The target is a metalloregulator of the ArsR/SmtB family, a transcription factor from Mailhella; the sequence used here may be one domain of it. Proteins of this family typically bind DNA and let go of it when they sense metal ions. Both the structures and the binding effects in these notes come from computation, not from experiment, so whether any of these designs really binds is unknown.

Target sequence: MDNAPLYRALADETRRRIVVLLLTHNMCVTALARSLNISESAVSQHLRVLKEACLLSGEKRGYHMHYAVERERLHDLAREIEGMANMEREGGAEGLVRLPMAPLPKRGK

The site combines helix and loop. The helical part offers Leu21, Thr30, Ala31, Arg34, Ser35 and Glu40; the loops add His25, Asn26, Met27, Cys28, Arg61 and His64. It is therefore a mixed surface: a greasy patch around Leu21, Met27 and Ala31, a positive charge at Arg34, a negative one at Glu40, and polar groups around the rim.

The binder is a 65-residue minibinder.

Starting design: PSEERIEEILEKVRNRSEDNKRLLKDPDNRQDVKDWIKFLLHIGRSEEDTIEEGDQMLKDIKAKQ

Modelled complex:
């Protein structure tokens, strides 16, 4: 699963705040705008970017849209970032160990 | 906050004006204001502030019609 669009969508601080609000509360566009002190038009543009990244889905309720965060997308991103943080250095772990300096068994190849 | 508390505040918002009574007949508007009240109480806003914010949300909704 490609996470590049998700990184781009979450680069914006306001979009990250929108995601957190929607993860924890039901909030319409008007509520988001008031909470964030920005226009409804700006909120709608942010929501469109988040939807295009497949981080939000919309459900129509009468004449109103209800937005939900795609939590699995966030878990995918978290797994990718955790994986990067846990990558081992080629030969480096052995070079950083003071004494004794021995090759890593099989894991370092 | 309790559902009872949210409904109590919603009724106070409803009674602020005839416009509010009309707008809150729409179940989607009503749910939006309820959700807003719930959020504001959750983050610790006073009852008075929450009523004002509910009233203002309905004014914003009216302005879009």
């Amino acid at each position: 699963m490609d996470n590049a669009p998700l990184y781009r969508a979450l680069a914006d601080e306001t979009r990250r705040r929108i995601v957190v609000l929607l993860l924890t509360h039901n909030m319409c566009v008007t509520a988001l705008a008031r909470s964030l002190n920005i226009s409804e038009s700006a909120v709608s543009q942010h929501l469109r970017v988040l939807k295009e990244a497949c981080l939000l889905s919309g459900e129509k309720r009468g004449y109103h849209m209800h937005y939900a965060v795609e939590r699995e997308r966030l878990h995918d991103l978290a797994r990718e970032i955790e994986g990067m943080a846990n990558m081992e250095r080629e030969g480096g772990a052995e070079g950083l160990v003071r004494l004794p300096m021995a090759p890593l068994p099989k894991r370092g190849k | 906050p309790s559902e009872e508390r949210i409904e109590e505040i919603l009724e106070k918002v409803r009674n602020r004006s005839e416009d509010n009574k009309r707008l809150l007949k729409d179940p989607d508007n009503r749910q939006d204001v309820k959700d807003w009240i719930k959020f504001l109480l959750h983050i610790g806003r006073s009852e008075e502030d929450t009523i004002e914010e509910g009233d203002q949300m309905l004014k914003d909704i009216k302005a879009k019609q």

Two of its helices meet the target. On helix 3, Trp36 and Phe39 cover the greasy patch, while Asp28, Asp32, Asp35 and His42 touch the loops. On helix 4, Glu53 and Asp60 form salt bridges with the target's Arg34, Gln56 lies against that same arginine, Met57 rests on Thr30 and Ala31, and Lys64 pairs with Glu40 and hydrogen-bonds to Thr30. This design is the first baseline.

Trial 1 is Glu53Val. Our calculations indicate that Glu53Val strongly disfavors complex formation with the target. In the baseline, Glu53 on helix 4 forms a salt bridge with the target's Arg34. Valine has no charge to offer, and the model finds no placement for the variant that it trusts. The likely reason is the lost charge pairing, since valine leaves a positive group without one of its acidic partners. The baseline stays as it is.

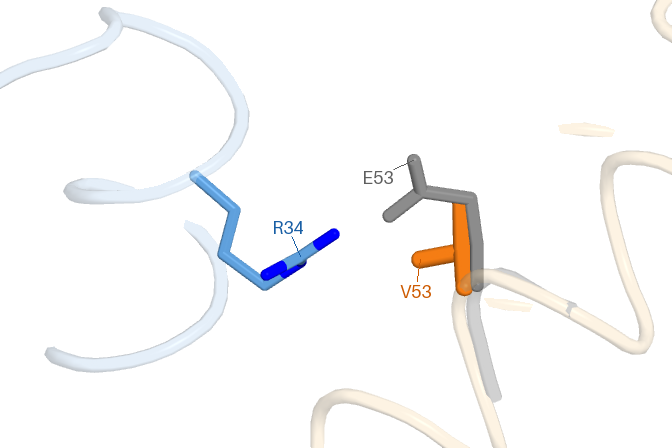
Glu53Val laid onto the earlier design's pose, with the old side chain in gray, the new one in orange and the target's Arg34 in blue. Dashes in these pictures mark polar contacts in a single prediction; a bond that most other predictions lack is treated as absent in the text.

Trial 2 is Phe39Ser. Under Phe39Ser, the predicted affinity of this binder moves sharply downward. Phe39 sits on helix 3 and covers the target's Leu21, His25 and Met27 with a broad aromatic ring. Serine is small and polar, and again no reliable pose comes out of the model. Presumably serine is too short and too polar to replace the ring over a largely greasy surface. The baseline is unchanged.

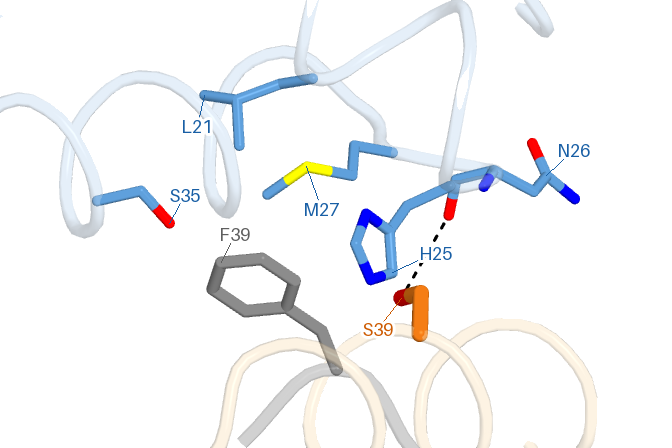
Phe39Ser, shown with the target's Leu21, His25, Asn26, Met27 and Ser35.

Trial 3 is His42Ser. QC pass | mut His42Ser | predicted affinity flag: UP. His42, toward the end of helix 3, rests its ring against the target's His25. Serine gives up that ring contact and makes a hydrogen bond to His25 instead. A plausible reading is that a small polar group suits this polar neighbor better than a second imidazole does. His42Ser is carried forward, and the design with Ser42 becomes the baseline.

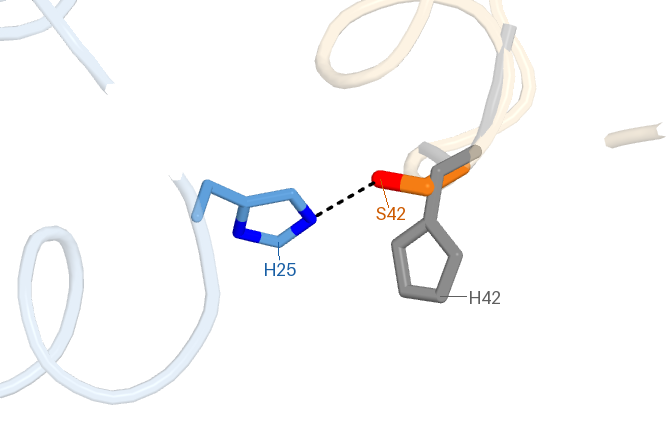
His42Ser, shown with the target's His25.

Trial 4 is Asp35Glu. Looked at Asp35Glu today. Predicted call: does next to nothing to binding. Asp35 lies on the helix 3 face that meets the loops, where it touches the target's Asn26. Glutamate keeps the negative charge, adds a little length and still touches Asn26. With charge and contact both preserved, a flat result is what one would expect. The edit is not carried forward.

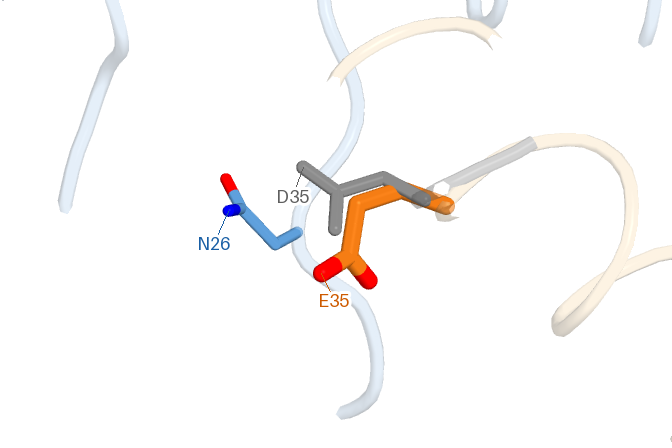
Asp35Glu, shown with the target's Asn26.

Trial 5 is Lys64Leu. Lys64Leu, when placed in the baseline, shifts predicted binding to the target unfavorably, and by a large margin. Lys64 is near the end of helix 4, where it hydrogen-bonds to the target's Thr30 and forms a salt bridge with Glu40. Leucine can do neither, and the model does not settle on a pose for it. The probable cause is that a greasy side chain leaves the acidic Glu40 without its positive partner. The baseline holds.

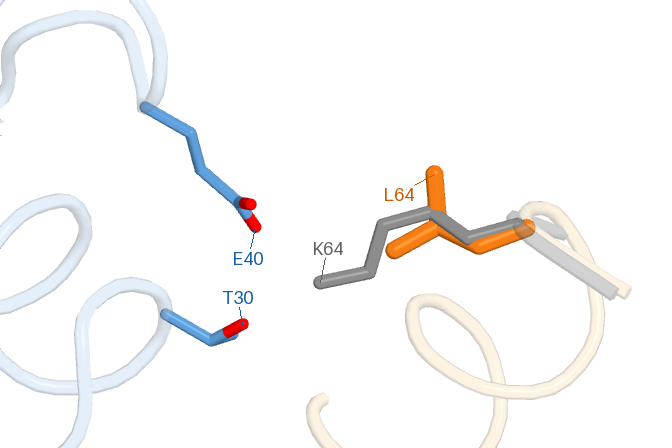
Lys64Leu laid onto the earlier design's pose, shown with the target's Thr30 and Glu40.

Trial 6 is Gln56Gly. Here's what Gln56Gly does to this binder: it raises predicted affinity. Gln56, on helix 4, lays its side chain against the target's Arg34. Glycine has no side chain to do so, yet the contact with Arg34 survives in another form, a hydrogen bond made by the binder's own backbone at position 56. It may be that removing the side chain lets the backbone come close enough to take over. Gly56 joins Ser42 in the baseline.

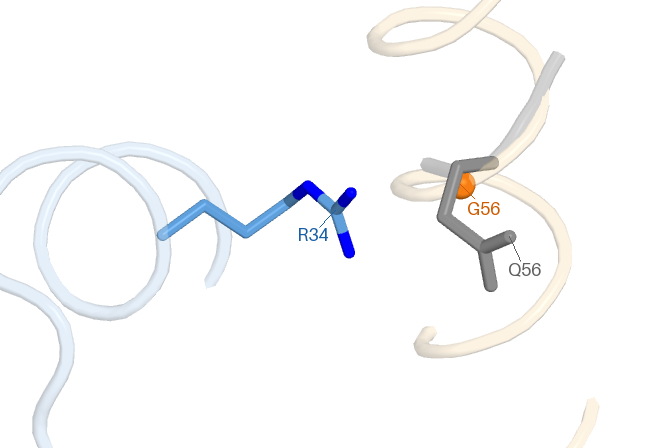
Gln56Gly, shown with the target's Arg34.

Trial 7 is Lys64Glu. Our calculations indicate that Lys64Glu disfavors complex formation with the target. The lysine's salt bridge with Glu40 and its hydrogen bond to Thr30 both disappear, and the new glutamate sits against Glu40 with the same negative charge. Elsewhere the interface shifts: the binder's Gln31 now touches the target's Arg61, and Asp32 and Asp35 form salt bridges with it, while Asp32 loses a hydrogen bond to His64. Those gains evidently don't make up for the loss, and repulsion between two acids is the simplest explanation. Lys64 stays in the baseline.

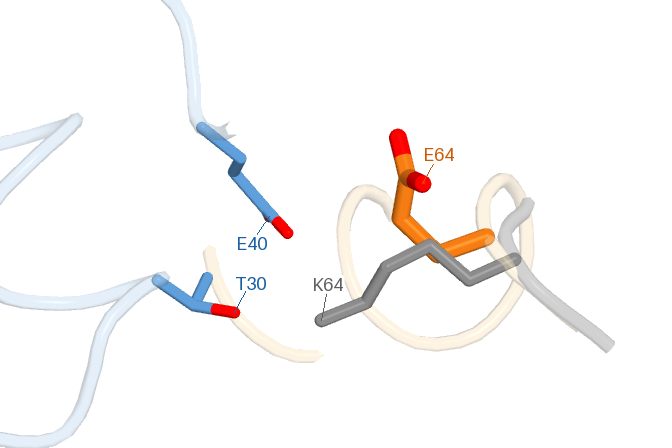
Lys64Glu, shown with the target's Thr30 and Glu40.

Trial 8 is Lys64Arg. Under Lys64Arg, the predicted affinity of this binder drops a long way. Arginine keeps the positive charge and the salt bridge with Glu40, but the hydrogen bond to Thr30 is gone, and so is the close packing against Glu40. Positive charge alone therefore seems not to be enough here. The contacts don't explain why this conservative edit is predicted to cost more than the reversed charge of Lys64Glu. The baseline keeps its lysine.

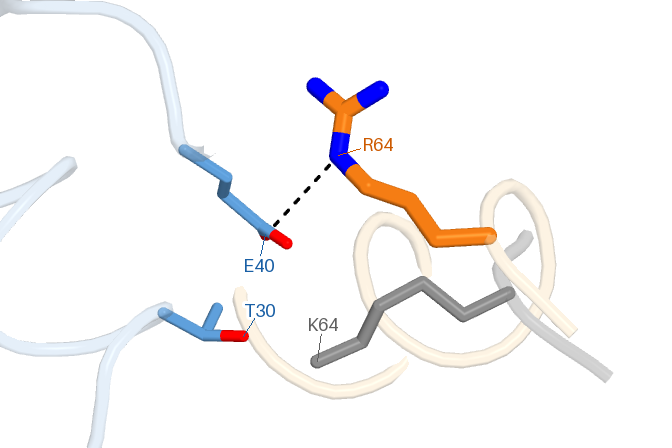
Lys64Arg, shown with the target's Thr30 and Glu40.

Trial 9 is Trp36Tyr. QC pass | mut Trp36Tyr | predicted affinity flag: UP. Trp36, in the middle of helix 3, covers the target's Met27, Ala31, Arg34 and Ser35. Tyrosine keeps the first three and lets go of Ser35, while the neighboring Met57 on helix 4 now also reaches Arg34. Perhaps the smaller ring still covers the greasy patch and leaves the methionine more room. Tyr36 is carried forward, so the baseline now holds Ser42, Gly56 and Tyr36.

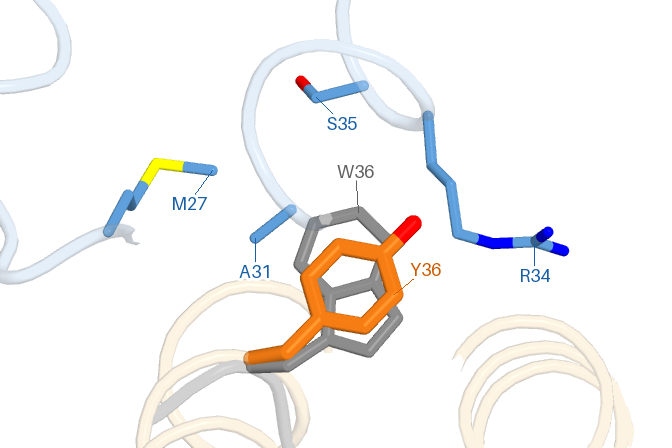
Trp36Tyr, shown with the target's Met27, Ala31, Arg34 and Ser35.

Trial 10 is Asn29Ile. Looked at Asn29Ile today. Predicted call: leaves binding about where it was. Asn29, near the start of helix 3, has no steady contact with the target. Isoleucine finds one, resting on the target's Tyr63, but the adjacent Asp28 loses its touch on His64. One contact arrives as another leaves, which may be why the two roughly cancel. The baseline keeps Asn29.

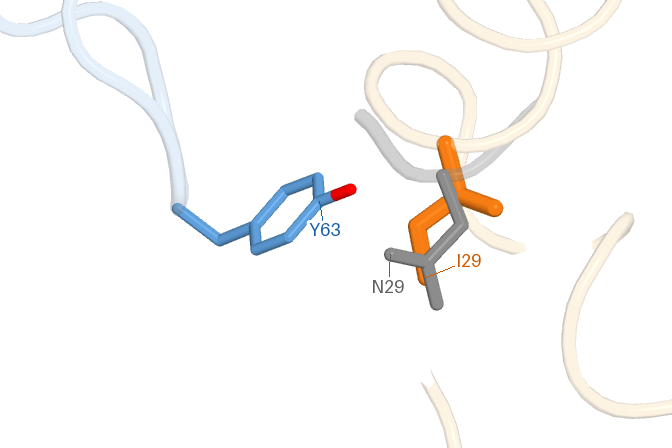
Asn29Ile, shown with the target's Tyr63.

Trial 11 is Glu53Ile. Glu53Ile, when placed in the baseline, shifts predicted binding to the target strongly in the unfavorable direction. The glutamate's salt bridge with Arg34 is replaced by only a glancing contact from isoleucine. This matches Glu53Val, and the same inference fits: an uncharged, greasy side chain cannot pair with the arginine, even when it is larger than valine. Glu53 remains.

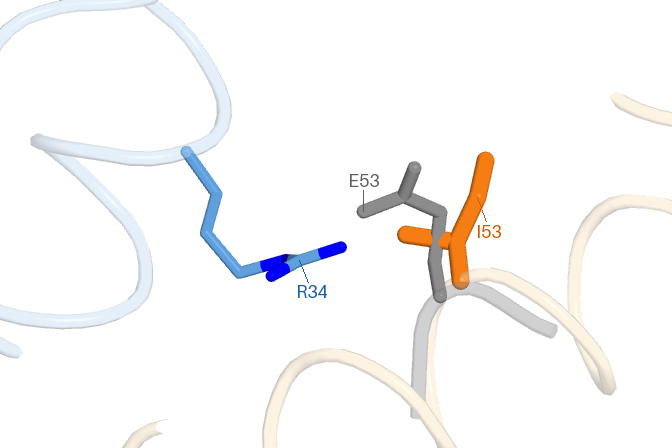
Glu53Ile, shown with the target's Arg34.

Trial 12 is Met57Thr. Here's what Met57Thr does to this binder: it lowers predicted affinity by a wide margin. Met57, on helix 4, spreads over the target's Thr30, Ala31 and Arg34. Threonine holds on to Thr30 alone. The side chain is shorter and more polar, so it probably covers too little of this surface. The baseline keeps its methionine.

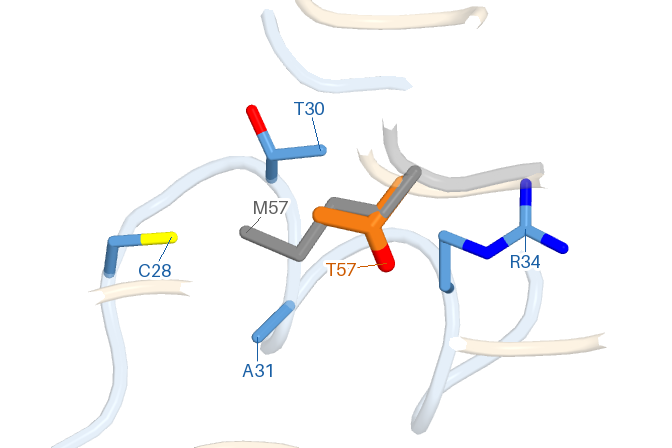
Met57Thr, shown with the target's Cys28, Thr30, Ala31 and Arg34.

Trial 13 is Asp28Tyr. Our calculations indicate that Asp28Tyr is close to neutral toward complex formation with the target. Asp28 opens helix 3 and touches the target's His64. Tyrosine keeps that contact and adds Arg61 and Gly62, a visibly larger footprint. The contacts don't say why the extra coverage brings no predicted gain. Asp28 stays.

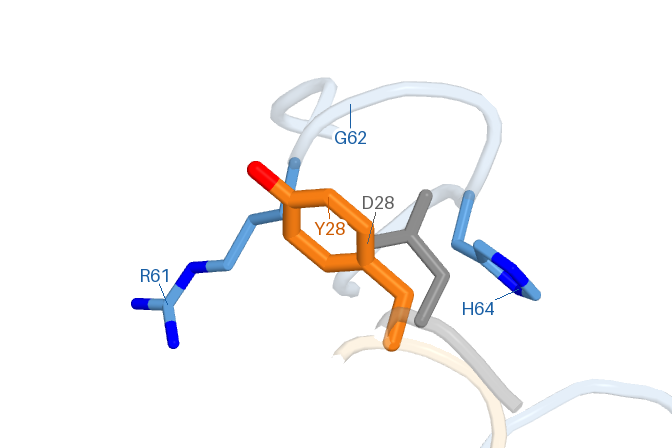
Asp28Tyr, shown with the target's Arg61, Gly62 and His64.

Trial 14 is Asp49Glu. Under Asp49Glu, the predicted affinity of this binder hardly moves. Asp49 is on helix 4 but makes no steady contact with the target, and neither does the glutamate that replaces it. The charge is the same and the interface isn't involved, so little change is unsurprising. The baseline is kept.

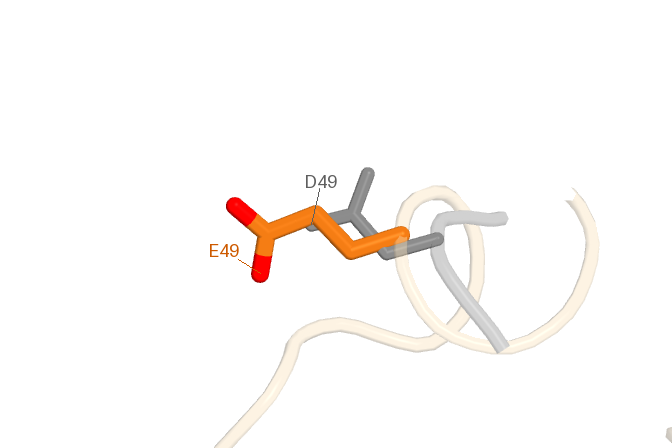
Asp49Glu, with no target residue close enough to be drawn.

Trial 15 is Ile61Tyr. QC pass | mut Ile61Tyr | predicted affinity flag: roughly FLAT. Ile61, on helix 4, only grazes the target's Thr30. Tyrosine settles against Thr30 properly, and the binder's Asn29 picks up a hydrogen bond to His64. Against that, Met57 loses its contact with Arg34. The gains and the loss may offset one another. The baseline is unchanged.

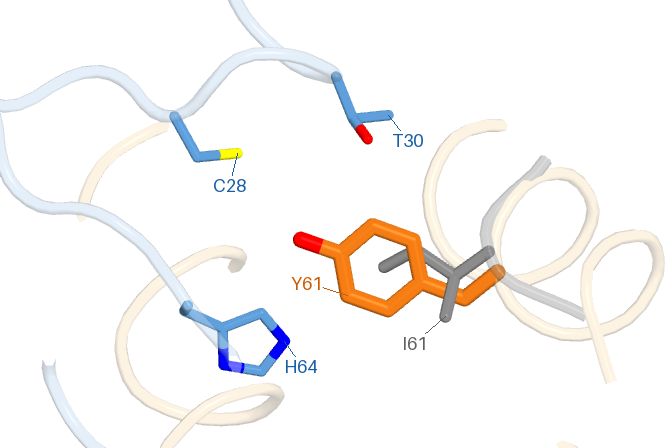
Ile61Tyr, shown with the target's Cys28, Thr30 and His64.

Trial 16 is Glu53Thr. Looked at Glu53Thr today. Predicted call: reduces binding. The salt bridge with Arg34 goes once more, and threonine just grazes the arginine. The predicted drop is plain but smaller than with valine or isoleucine. Threonine is polar, which may soften the loss, though it still brings no charge. Glu53 stays in the baseline.

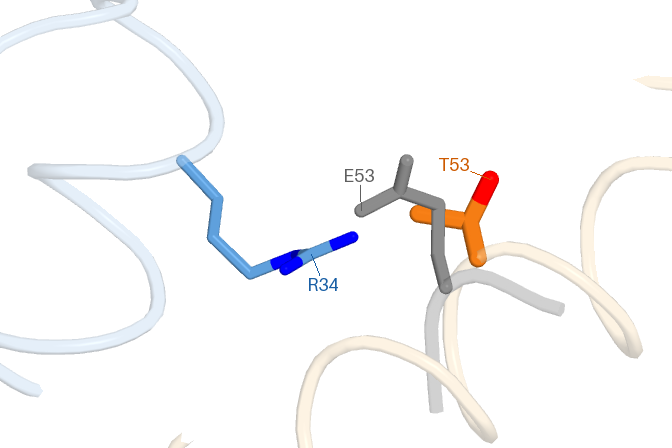
Glu53Thr, shown with the target's Arg34.

The best design overall is therefore the starting one with His42Ser + Gln56Gly + Trp36Tyr, and it is predicted to bind far better than the start.

Final design: PSEERIEEILEKVRNRSEDNKRLLKDPDNRQDVKDYIKFLLSIGRSEEDTIEEGDGMLKDIKAKQ

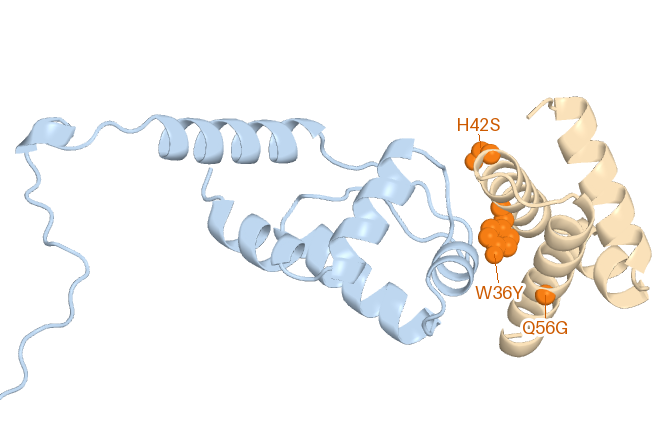
The whole final complex, with the target in pale blue, the binder in pale orange and the side chains that differ from the start as orange spheres.

The model is confident in this interface. What the predictions favor at this site is a division of labor between two helices.

On helix 4, the target's Arg34 wants negative charge. Glutamate at position 53 supplies it, and every uncharged replacement tried there is predicted to weaken binding, the greasy ones most. Asp60 also pairs with Arg34, although no edit tests it. At position 56, glycine is favored over glutamine, with the backbone making the contact. Position 57 favors a long, greasy side chain such as methionine over short, polar threonine. Position 64 favors lysine specifically: leucine loses the charge, glutamate reverses it, and arginine keeps it but loses the hydrogen bond to Thr30.

On helix 3, the greasy patch wants aromatic rings. Phenylalanine at position 39 is strongly preferred to serine, the only alternative tried, and tyrosine at position 36 is preferred to tryptophan. Next to His25, a small polar serine at position 42 is predicted to do better than histidine.

Positions 28, 29, 35, 49 and 61 look more forgiving, at least for the single edit tried at each. Added contacts at 28, 29 and 61 bring no clear predicted gain, so a larger footprint is not an advantage in itself. The things to avoid are uncharged side chains facing Arg34, a negative charge facing Glu40, and small polar residues where Phe39 and Met57 cover the target.